Scientist: The target is the copper chaperone PCu(A)C from Gammaproteobacteria: MTRKWLLLLTAILPFSAAAVELRDPVVRGLPPGQKNTAAFFSVTNPSSQTVTLRAGTSDVAGRVEIHSNSQRNGMMAMRKEDSVAIAPGQTLDFVPGGYHLMLINLKQPLRHGERVHFSLLIDGDVVQVEAPVRSVLNEPASGRHHHHGGAH

The starting minibinder is: MRRLRLAILSESSGGRTVEVPPDVDRDEADEAVAEIVARARGAGFDTVSTSVSDDAIIIALRERDTDEAVTIFYALA

Predicted complex (target, then binder):
């Protein structure tokens, strides 16, 4: 009887042990010398109970904060949010013009295509996130998937 | 199309706020930057750098009381 080689499938455990599902994380790469940037993503609470989101930490920044945009008298201002409630079935969007996950006091410049890590706290539990850096000047067509005539 | 839309606005921990327009007419970018810088100075922020390019405005501020950096970034809509 011939022995077969065992394929070692290292199944990475689903990251759904936390109460939330996180989609499409990205960190903006700004030109060198900029001290702050933002992470963008969507987060869904699929459970039947409200959860509380807080900022965690990052290996590339001195601190991580949740900011919301507000308008007063036609002007935009940021407010730091100590926590954000996510209702059952709600999706919270971290997007330009919405919530920002701020990466403050960057430890080094972030290059396009680099992968970085940050964390969120969901009811006190740590949720680790890995995200690619996208340069704002070389942004790969956010919102532009058919008009470019590119090879894709 | 000539509008640059606010994409990043950071807040300092000093409790001061910077209010900025939600978008900027690209043809008026230099004037808009000067107005934002002047408003920021009145709110307790010094300017570290400004950058205006075809596709972006970047304003780096420093809060006077805390020495913390504030980043304002506009990009093409």
């Amino acid at each position: 009887m011939t022995r077969k080689w065992l394929l070692l499938l290292t199944a990475i455990l689903p990251f759904s042990a936390a109460a939330v599902e996180l989609r499409d994380p990205v960190v903006r790469g700004l030109p060198p010398g900029q001290k702050n940037t933002a992470a963008f993503f969507s987060v869904t609470n699929p459970s039947s109970q409200t959860v509380t989101l807080r900022a965690g930490t990052s290996d590339v920044a001195g601190r991580v904060e949740i900011h919301s945009n507000s308008q007063r008298n036609g002007m935009m201002a940021m407010r730091k949010e100590d926590s954000v409630a996510i209702a059952p079935g709600q999706t919270l969007d971290f997007v330009p013009g919405g919530y920002h996950l701020m990466l403050i006091n960057l430890k080094q410049p972030l290059r396009h295509g680099e992968r970085v890590h940050f964390s969120l706290l969901i009811d006190g539990d740590v949720v680790q996130v890995e995200a690619p850096v996208r340069s704002v000047l070389n942004e790969p067509a956010s919102g532009r998937h058919h008009h470019h005539g590119g090879a894709h | 199309m000539r509008r640059l839309r606010l994409a990043i606005l950071s807040e300092s921990s000093g409790g001061r706020t910077v209010e900025v327009p939600p978008d900027v007419d690209r043809d008026e970018a230099d004037e808009a930057v000067a107005e934002i810088v002047a408003r920021a100075r009145g709110a307790g922020f010094d300017t570290v750098s400004t950058s205006v390019s075809d596709d972006a405005i970047i304003i780096a501020l420093r809060e006077r009381d805390t020495d913390e950096a504030v980043t304002i970034f506009y990009a093409l809509a």

All structures and binding effects here are predicted, not measured.

The first candidate carries F73V, in binder strand 5. How does it fare?

Colleague: It is predicted to bind more tightly. Phe73 rests against target Leu30 and Val136, while valine keeps only Leu30, so the contacts don't explain the gain. This becomes the template, the design that further edits build on.

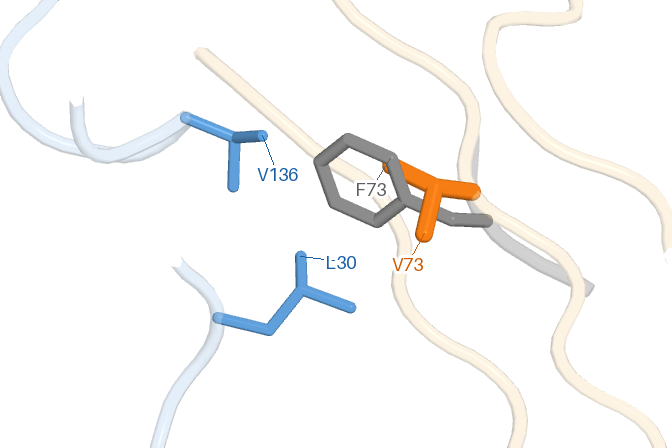
F73V beside target Leu30 and Val136, with the old side chain gray, the new one orange and target residues blue. Each close-up shows one of several predicted models, with close polar atoms joined by dashes; a bond that most other predictions lack is treated as absent in the text.

Scientist: What about L6V, V18M and T71S together?

Colleague: Computed binding goes down, so the template stands. Val6 in strand 1 still meets target Met76, and loop residue Met18 only grazes the target. In strand 5, Ser71 hydrogen-bonds to target Gln34 instead of Asn36. No single edit can be blamed.

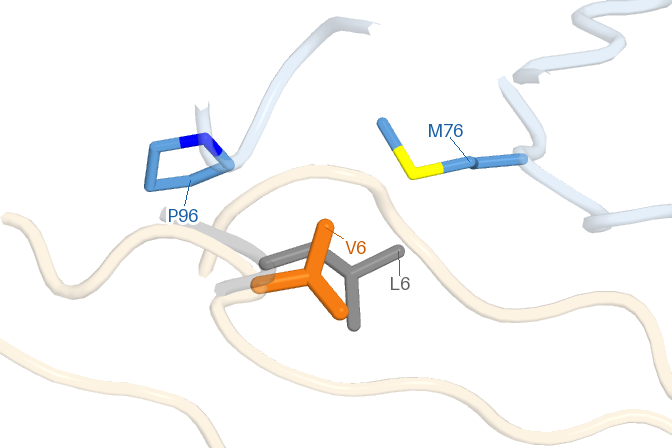
L6V with target Met76 and Pro96.

Scientist: And R39K, in helix 1?

Colleague: It is predicted to be neutral and isn't kept. Both side chains are positive, and both merely brush target Met75.

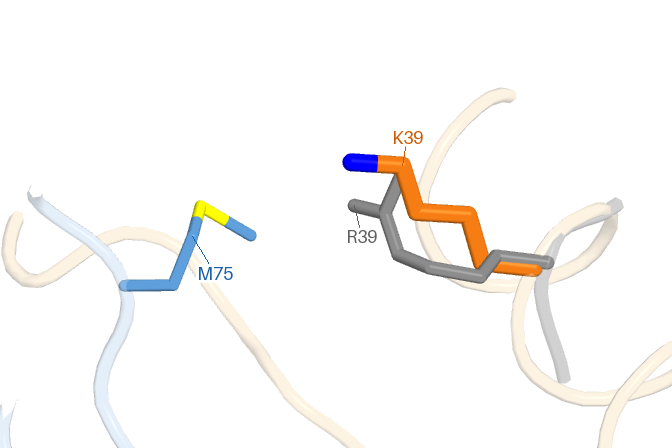
R39K near target Met75.

Scientist: What does I58V do in strand 4?

Colleague: It is predicted to be harmful, so Ile58 stays. Valine retains target Pro31 and adds Gln34, leaving the decline unexplained by the contacts.

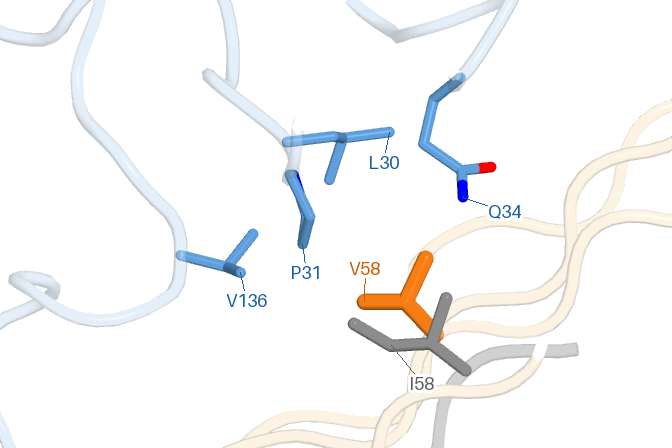
I58V among target Leu30, Pro31, Gln34 and Val136.

Scientist: How about L6F?

Colleague: That candidate is predicted to bind more weakly and is dropped. The ring keeps target Met76 and reaches Asn69, but binder Leu9 loses target Ala77. The extra bulk may disturb how strand 1 sits.

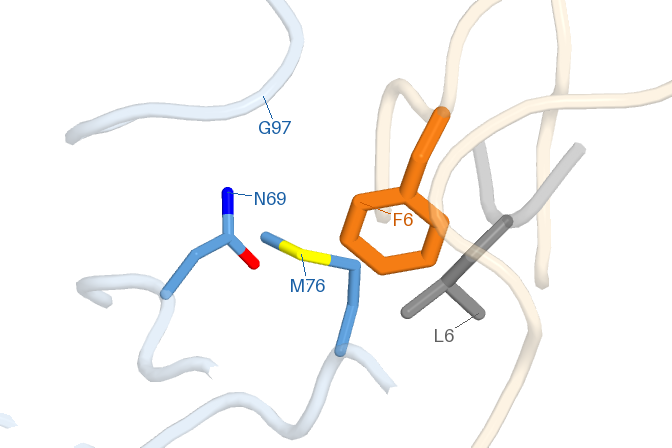
L6F with target Asn69, Met76 and Gly97.

Scientist: Suppose the loop edit P22Q comes with R39I?

Colleague: Computed binding falls sharply, and neither is kept. In the template, Pro22 lies against target Met76; this candidate has no reliable bound arrangement. Losing proline's rigid, nonpolar ring may matter, but R39I could contribute.

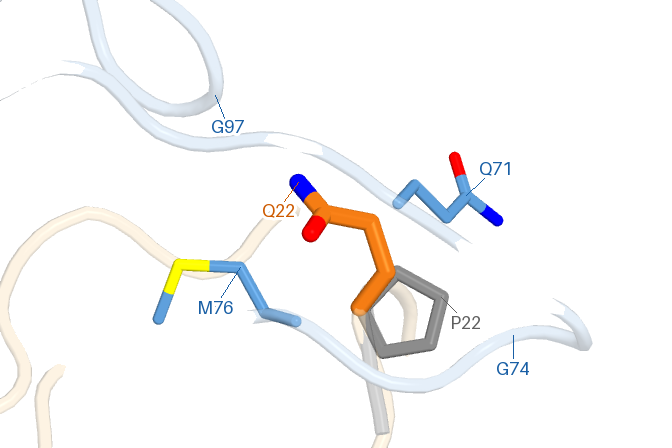
P22Q with target Gln71, Gly74, Met76 and Gly97.

Scientist: What happens with L6N?

Colleague: It is predicted to be severely damaging, so Leu6 remains. The binder can't be placed with confidence. A polar amide is probably a poor substitute for leucine beside the greasy side chain of target Met76.

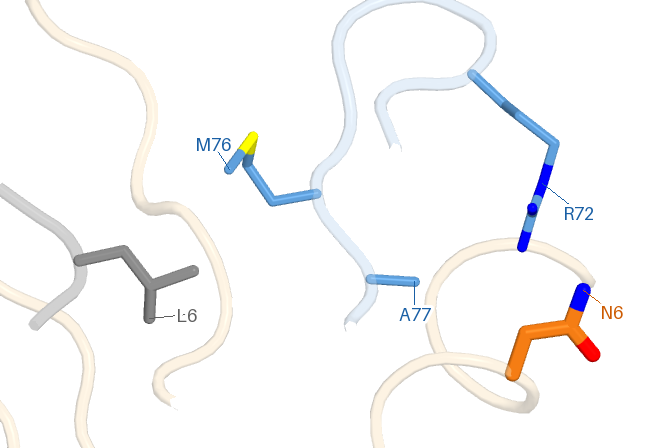
L6N, laid onto the template's pose, with target Arg72, Met76 and Ala77.

Scientist: And L9V, S49T and I58Q, in strands 1, 3 and 4?

Colleague: The set is predicted to be strongly deleterious and is discarded. In the template, Leu9 meets target Ala77 and Met78, Ser49 skims Gln34, and Ile58 meets Pro31. The new pose is uncertain, so lost hydrophobic packing is only a plausible cause.

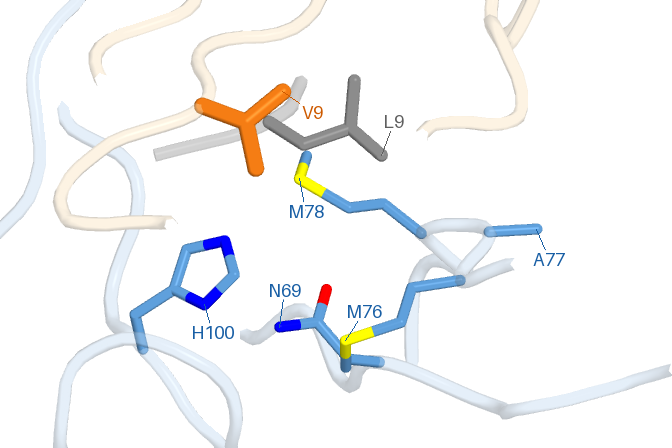
L9V with target Asn69, Met76, Ala77, Met78 and His100.

Scientist: What of E68L and A69E, where a loop enters strand 5?

Colleague: Computed binding goes up greatly, and both join the template. Leu68 gives up a salt bridge to target Arg63, while Glu69 forms one with target Lys35 and preserves the backbone hydrogen bond to Asn36. Elsewhere, binder Ile8 gains target Phe40, and binder Leu9 gains target Met76 and a backbone hydrogen bond to His100. The changed charge pairing may seat strand 1 better, though neither edit is tested alone.

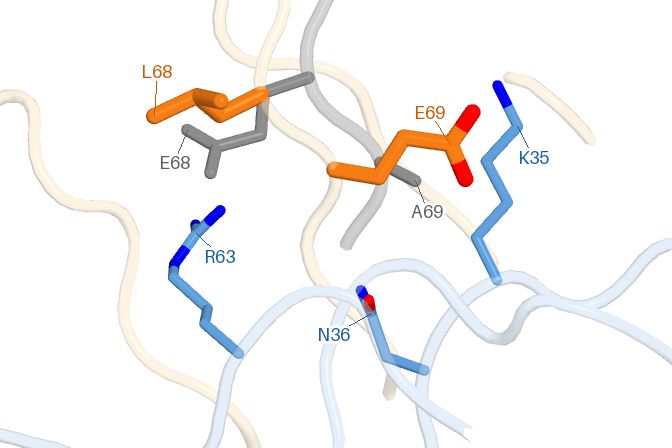
A69E and E68L with target Lys35, Asn36 and Arg63.

Scientist: How does the loop edit P21I compare?

Colleague: It is predicted to bind far more weakly and is set aside. No dependable pose emerges. Pro21 only grazes target Met75 and Met76, so its value may lie in shaping the loop.

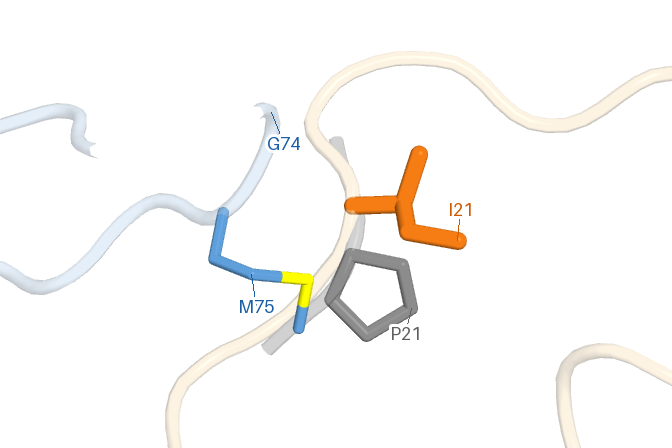
P21I near target Gly74 and Met75.

Scientist: What about P22S, R39I and S49H?

Colleague: Together they are predicted to be very harmful, and the template is unchanged. Its Pro22 and Arg39 lean on target Met76 and Met75 respectively, with Ser49 just reaching Gln34. The candidate has no trustworthy placement, perhaps because those methionine contacts suffer.

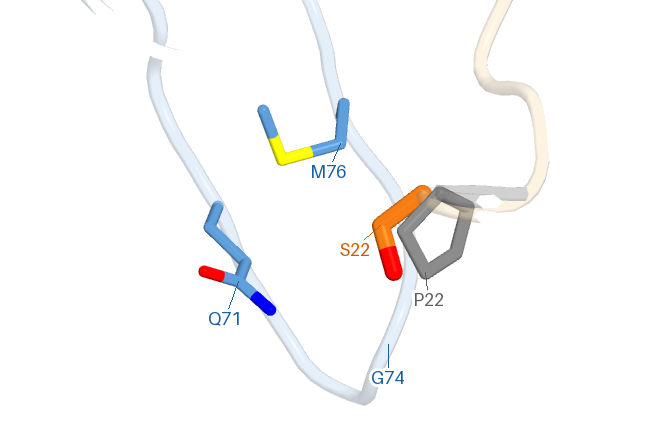
P22S with target Gln71, Gly74 and Met76.

Scientist: And the loop edit E19L?

Colleague: Computed binding goes down, so Glu19 stays. Either residue contacts target Met75, but binder Ile8 loses target Phe40. Extra hydrophobicity here apparently brings no benefit.

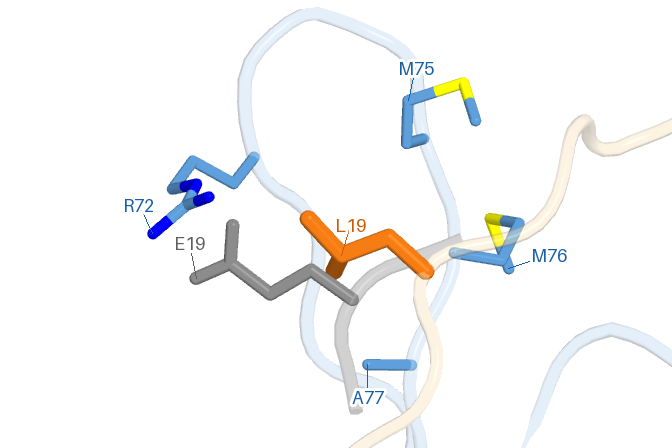
E19L with target Arg72, Met75, Met76 and Ala77.

Scientist: What if E19L comes with V20E and D55A, also in loops?

Colleague: That is predicted to be highly damaging, and none carries forward. Template Val20 shares a backbone hydrogen bond with target Met76, and binder Asp55 bonds to the backbone of target Asn138. Alanine's side chain can't do that, but without a credible pose the cause stays open.

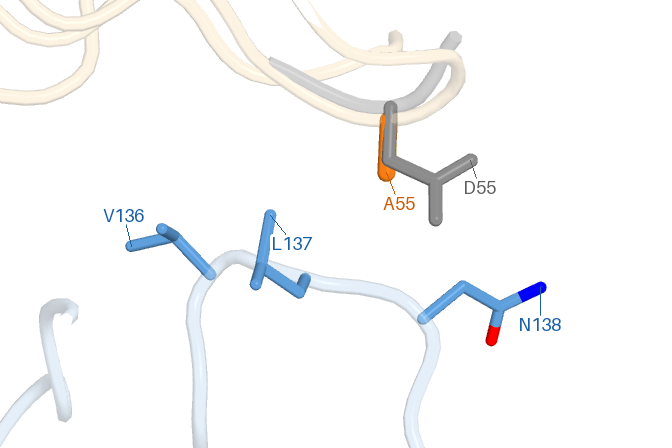
D55A, laid onto the template's pose, with target Val136, Leu137 and Asn138.

Scientist: How do I8V, A60L and E69F fare?

Colleague: Computed binding drops steeply, and the template holds. Its Ile8 nestles among target Arg28, Ala38, Phe40 and Met102, while Ala60 in strand 4 hardly reaches target Gln34. The candidate's pose is unresolved, but valine may underfill that site, and phenylalanine cannot form a salt bridge with target Lys35.

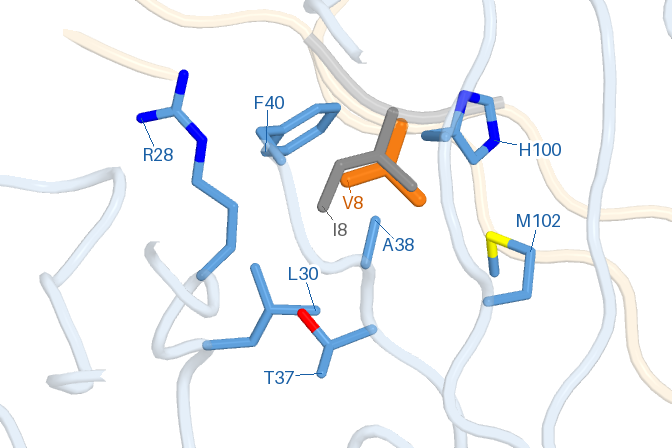
I8V among target Arg28, Leu30, Thr37, Ala38, Phe40, His100 and Met102.

Scientist: What does L9I do?

Colleague: It is predicted to bind much more weakly, so Leu9 stays. Isoleucine keeps target Met78 but loses Met76, Ala77 and the backbone hydrogen bond to His100. The two side chains are the same size, suggesting that branching next to the backbone fits poorly here.

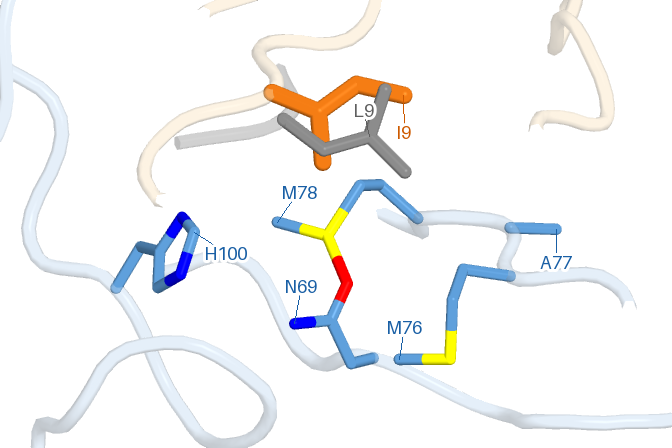
L9I with target Asn69, Met76, Ala77, Met78 and His100.

Scientist: And A56G, in strand 4, with E69K?

Colleague: The pair is predicted to be strongly deleterious and isn't adopted. Position 56 stays marginal, near target Leu137. Lys69 keeps the backbone bond to target Asn36 but loses the packing and salt bridge with Lys35, which may repel it. Binder Ile8 and Leu9 also lose target Phe40 and Met76 respectively, and glycine could loosen its strand.

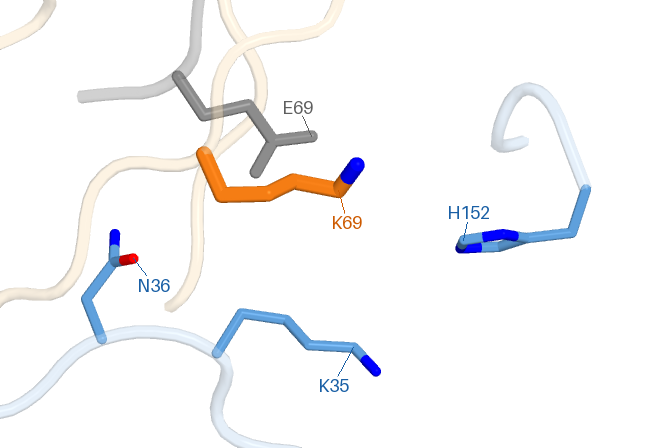
E69K with target Lys35, Asn36 and His152.

Scientist: What about E11P and S12P, in the loop after strand 1?

Colleague: They are predicted to be harmful and are left out. Pro11 keeps target His67 and Met78 but loses Arg79 and the backbone bond to His67, possibly because proline lacks an amide hydrogen. Pro12 gains only a glancing contact with target Met78, and binder Leu9 loses its bond to target His100.

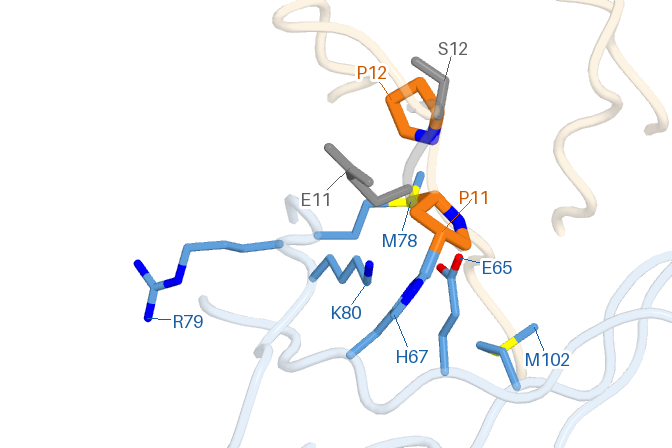
E11P and S12P with target Glu65, His67, Met78, Arg79, Lys80 and Met102.

Scientist: And A7E, E11A and A34R?

Colleague: The combination is predicted to be beneficial and becomes the template. In strand 1, Ala7 only brushes the target, whereas Glu7 forms a salt bridge with target Arg28, lies against Phe40 and Pro96, and makes a backbone hydrogen bond to His100. Ala11 preserves the old contacts, Arg34 in helix 1 has no steady partner, and binder Ile8 loses target Phe40. Glu7 is a plausible contributor, but it isn't isolated.

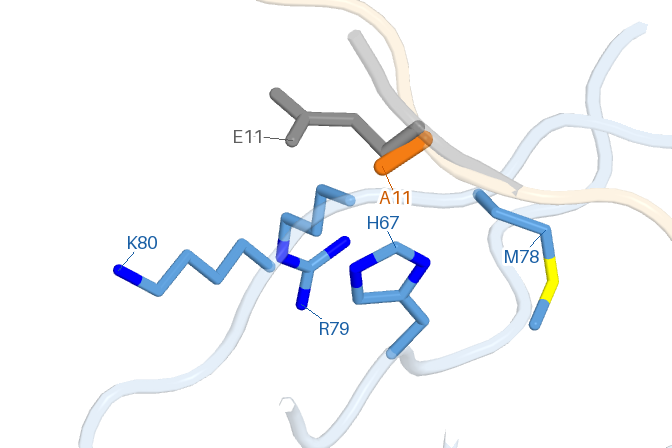
E11A with target His67, Met78, Arg79 and Lys80.

Scientist: Which design comes out best overall?

Colleague: That last candidate, which is predicted to bind far more tightly than the start. It carries A7E, E11A, A34R, E68L, A69E and F73V: MRRLRLEILSASSGGRTVEVPPDVDRDEADEAVREIVARARGAGFDTVSTSVSDDAIIIALRERDTDLEVTIVYALA

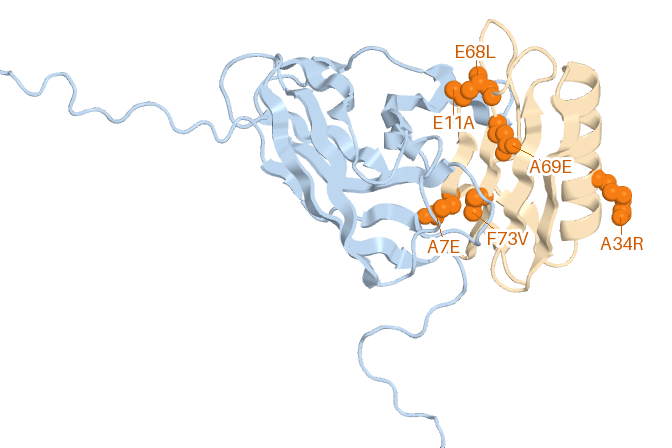
The final complex, with the target pale blue, the binder pale orange and side chains that differ from the start as orange spheres.

Scientist: So what does this target want from a binder?

Colleague: The predictions favor closely fitted aliphatic side chains on strand 1: Leu6 against target Met76, Ile8 against Ala38 and Met102, and Leu9 along Met76 to Met78. Binder Ile58 and Val73 cover target Pro31 and Leu30, while the loop holding Pro21 and Pro22 lies beside target Met76.

They also favor designs with glutamates at binder positions 7 and 69, facing target Arg28 and Lys35, although only the Arg28 salt bridge appears in the final model. Backbone hydrogen bonds to target Asn36, His67, Met76 and His100 complete the interface, and alanine seems sufficient at binder position 11.

They disfavor aromatic or polar replacements for Leu6, beta-branching at 9, leucine at 19, shortening Ile58 and replacing Pro21. Judging only from combined edits, they also disfavor replacing Pro22, prolines at 11 and 12, and lysine at 69.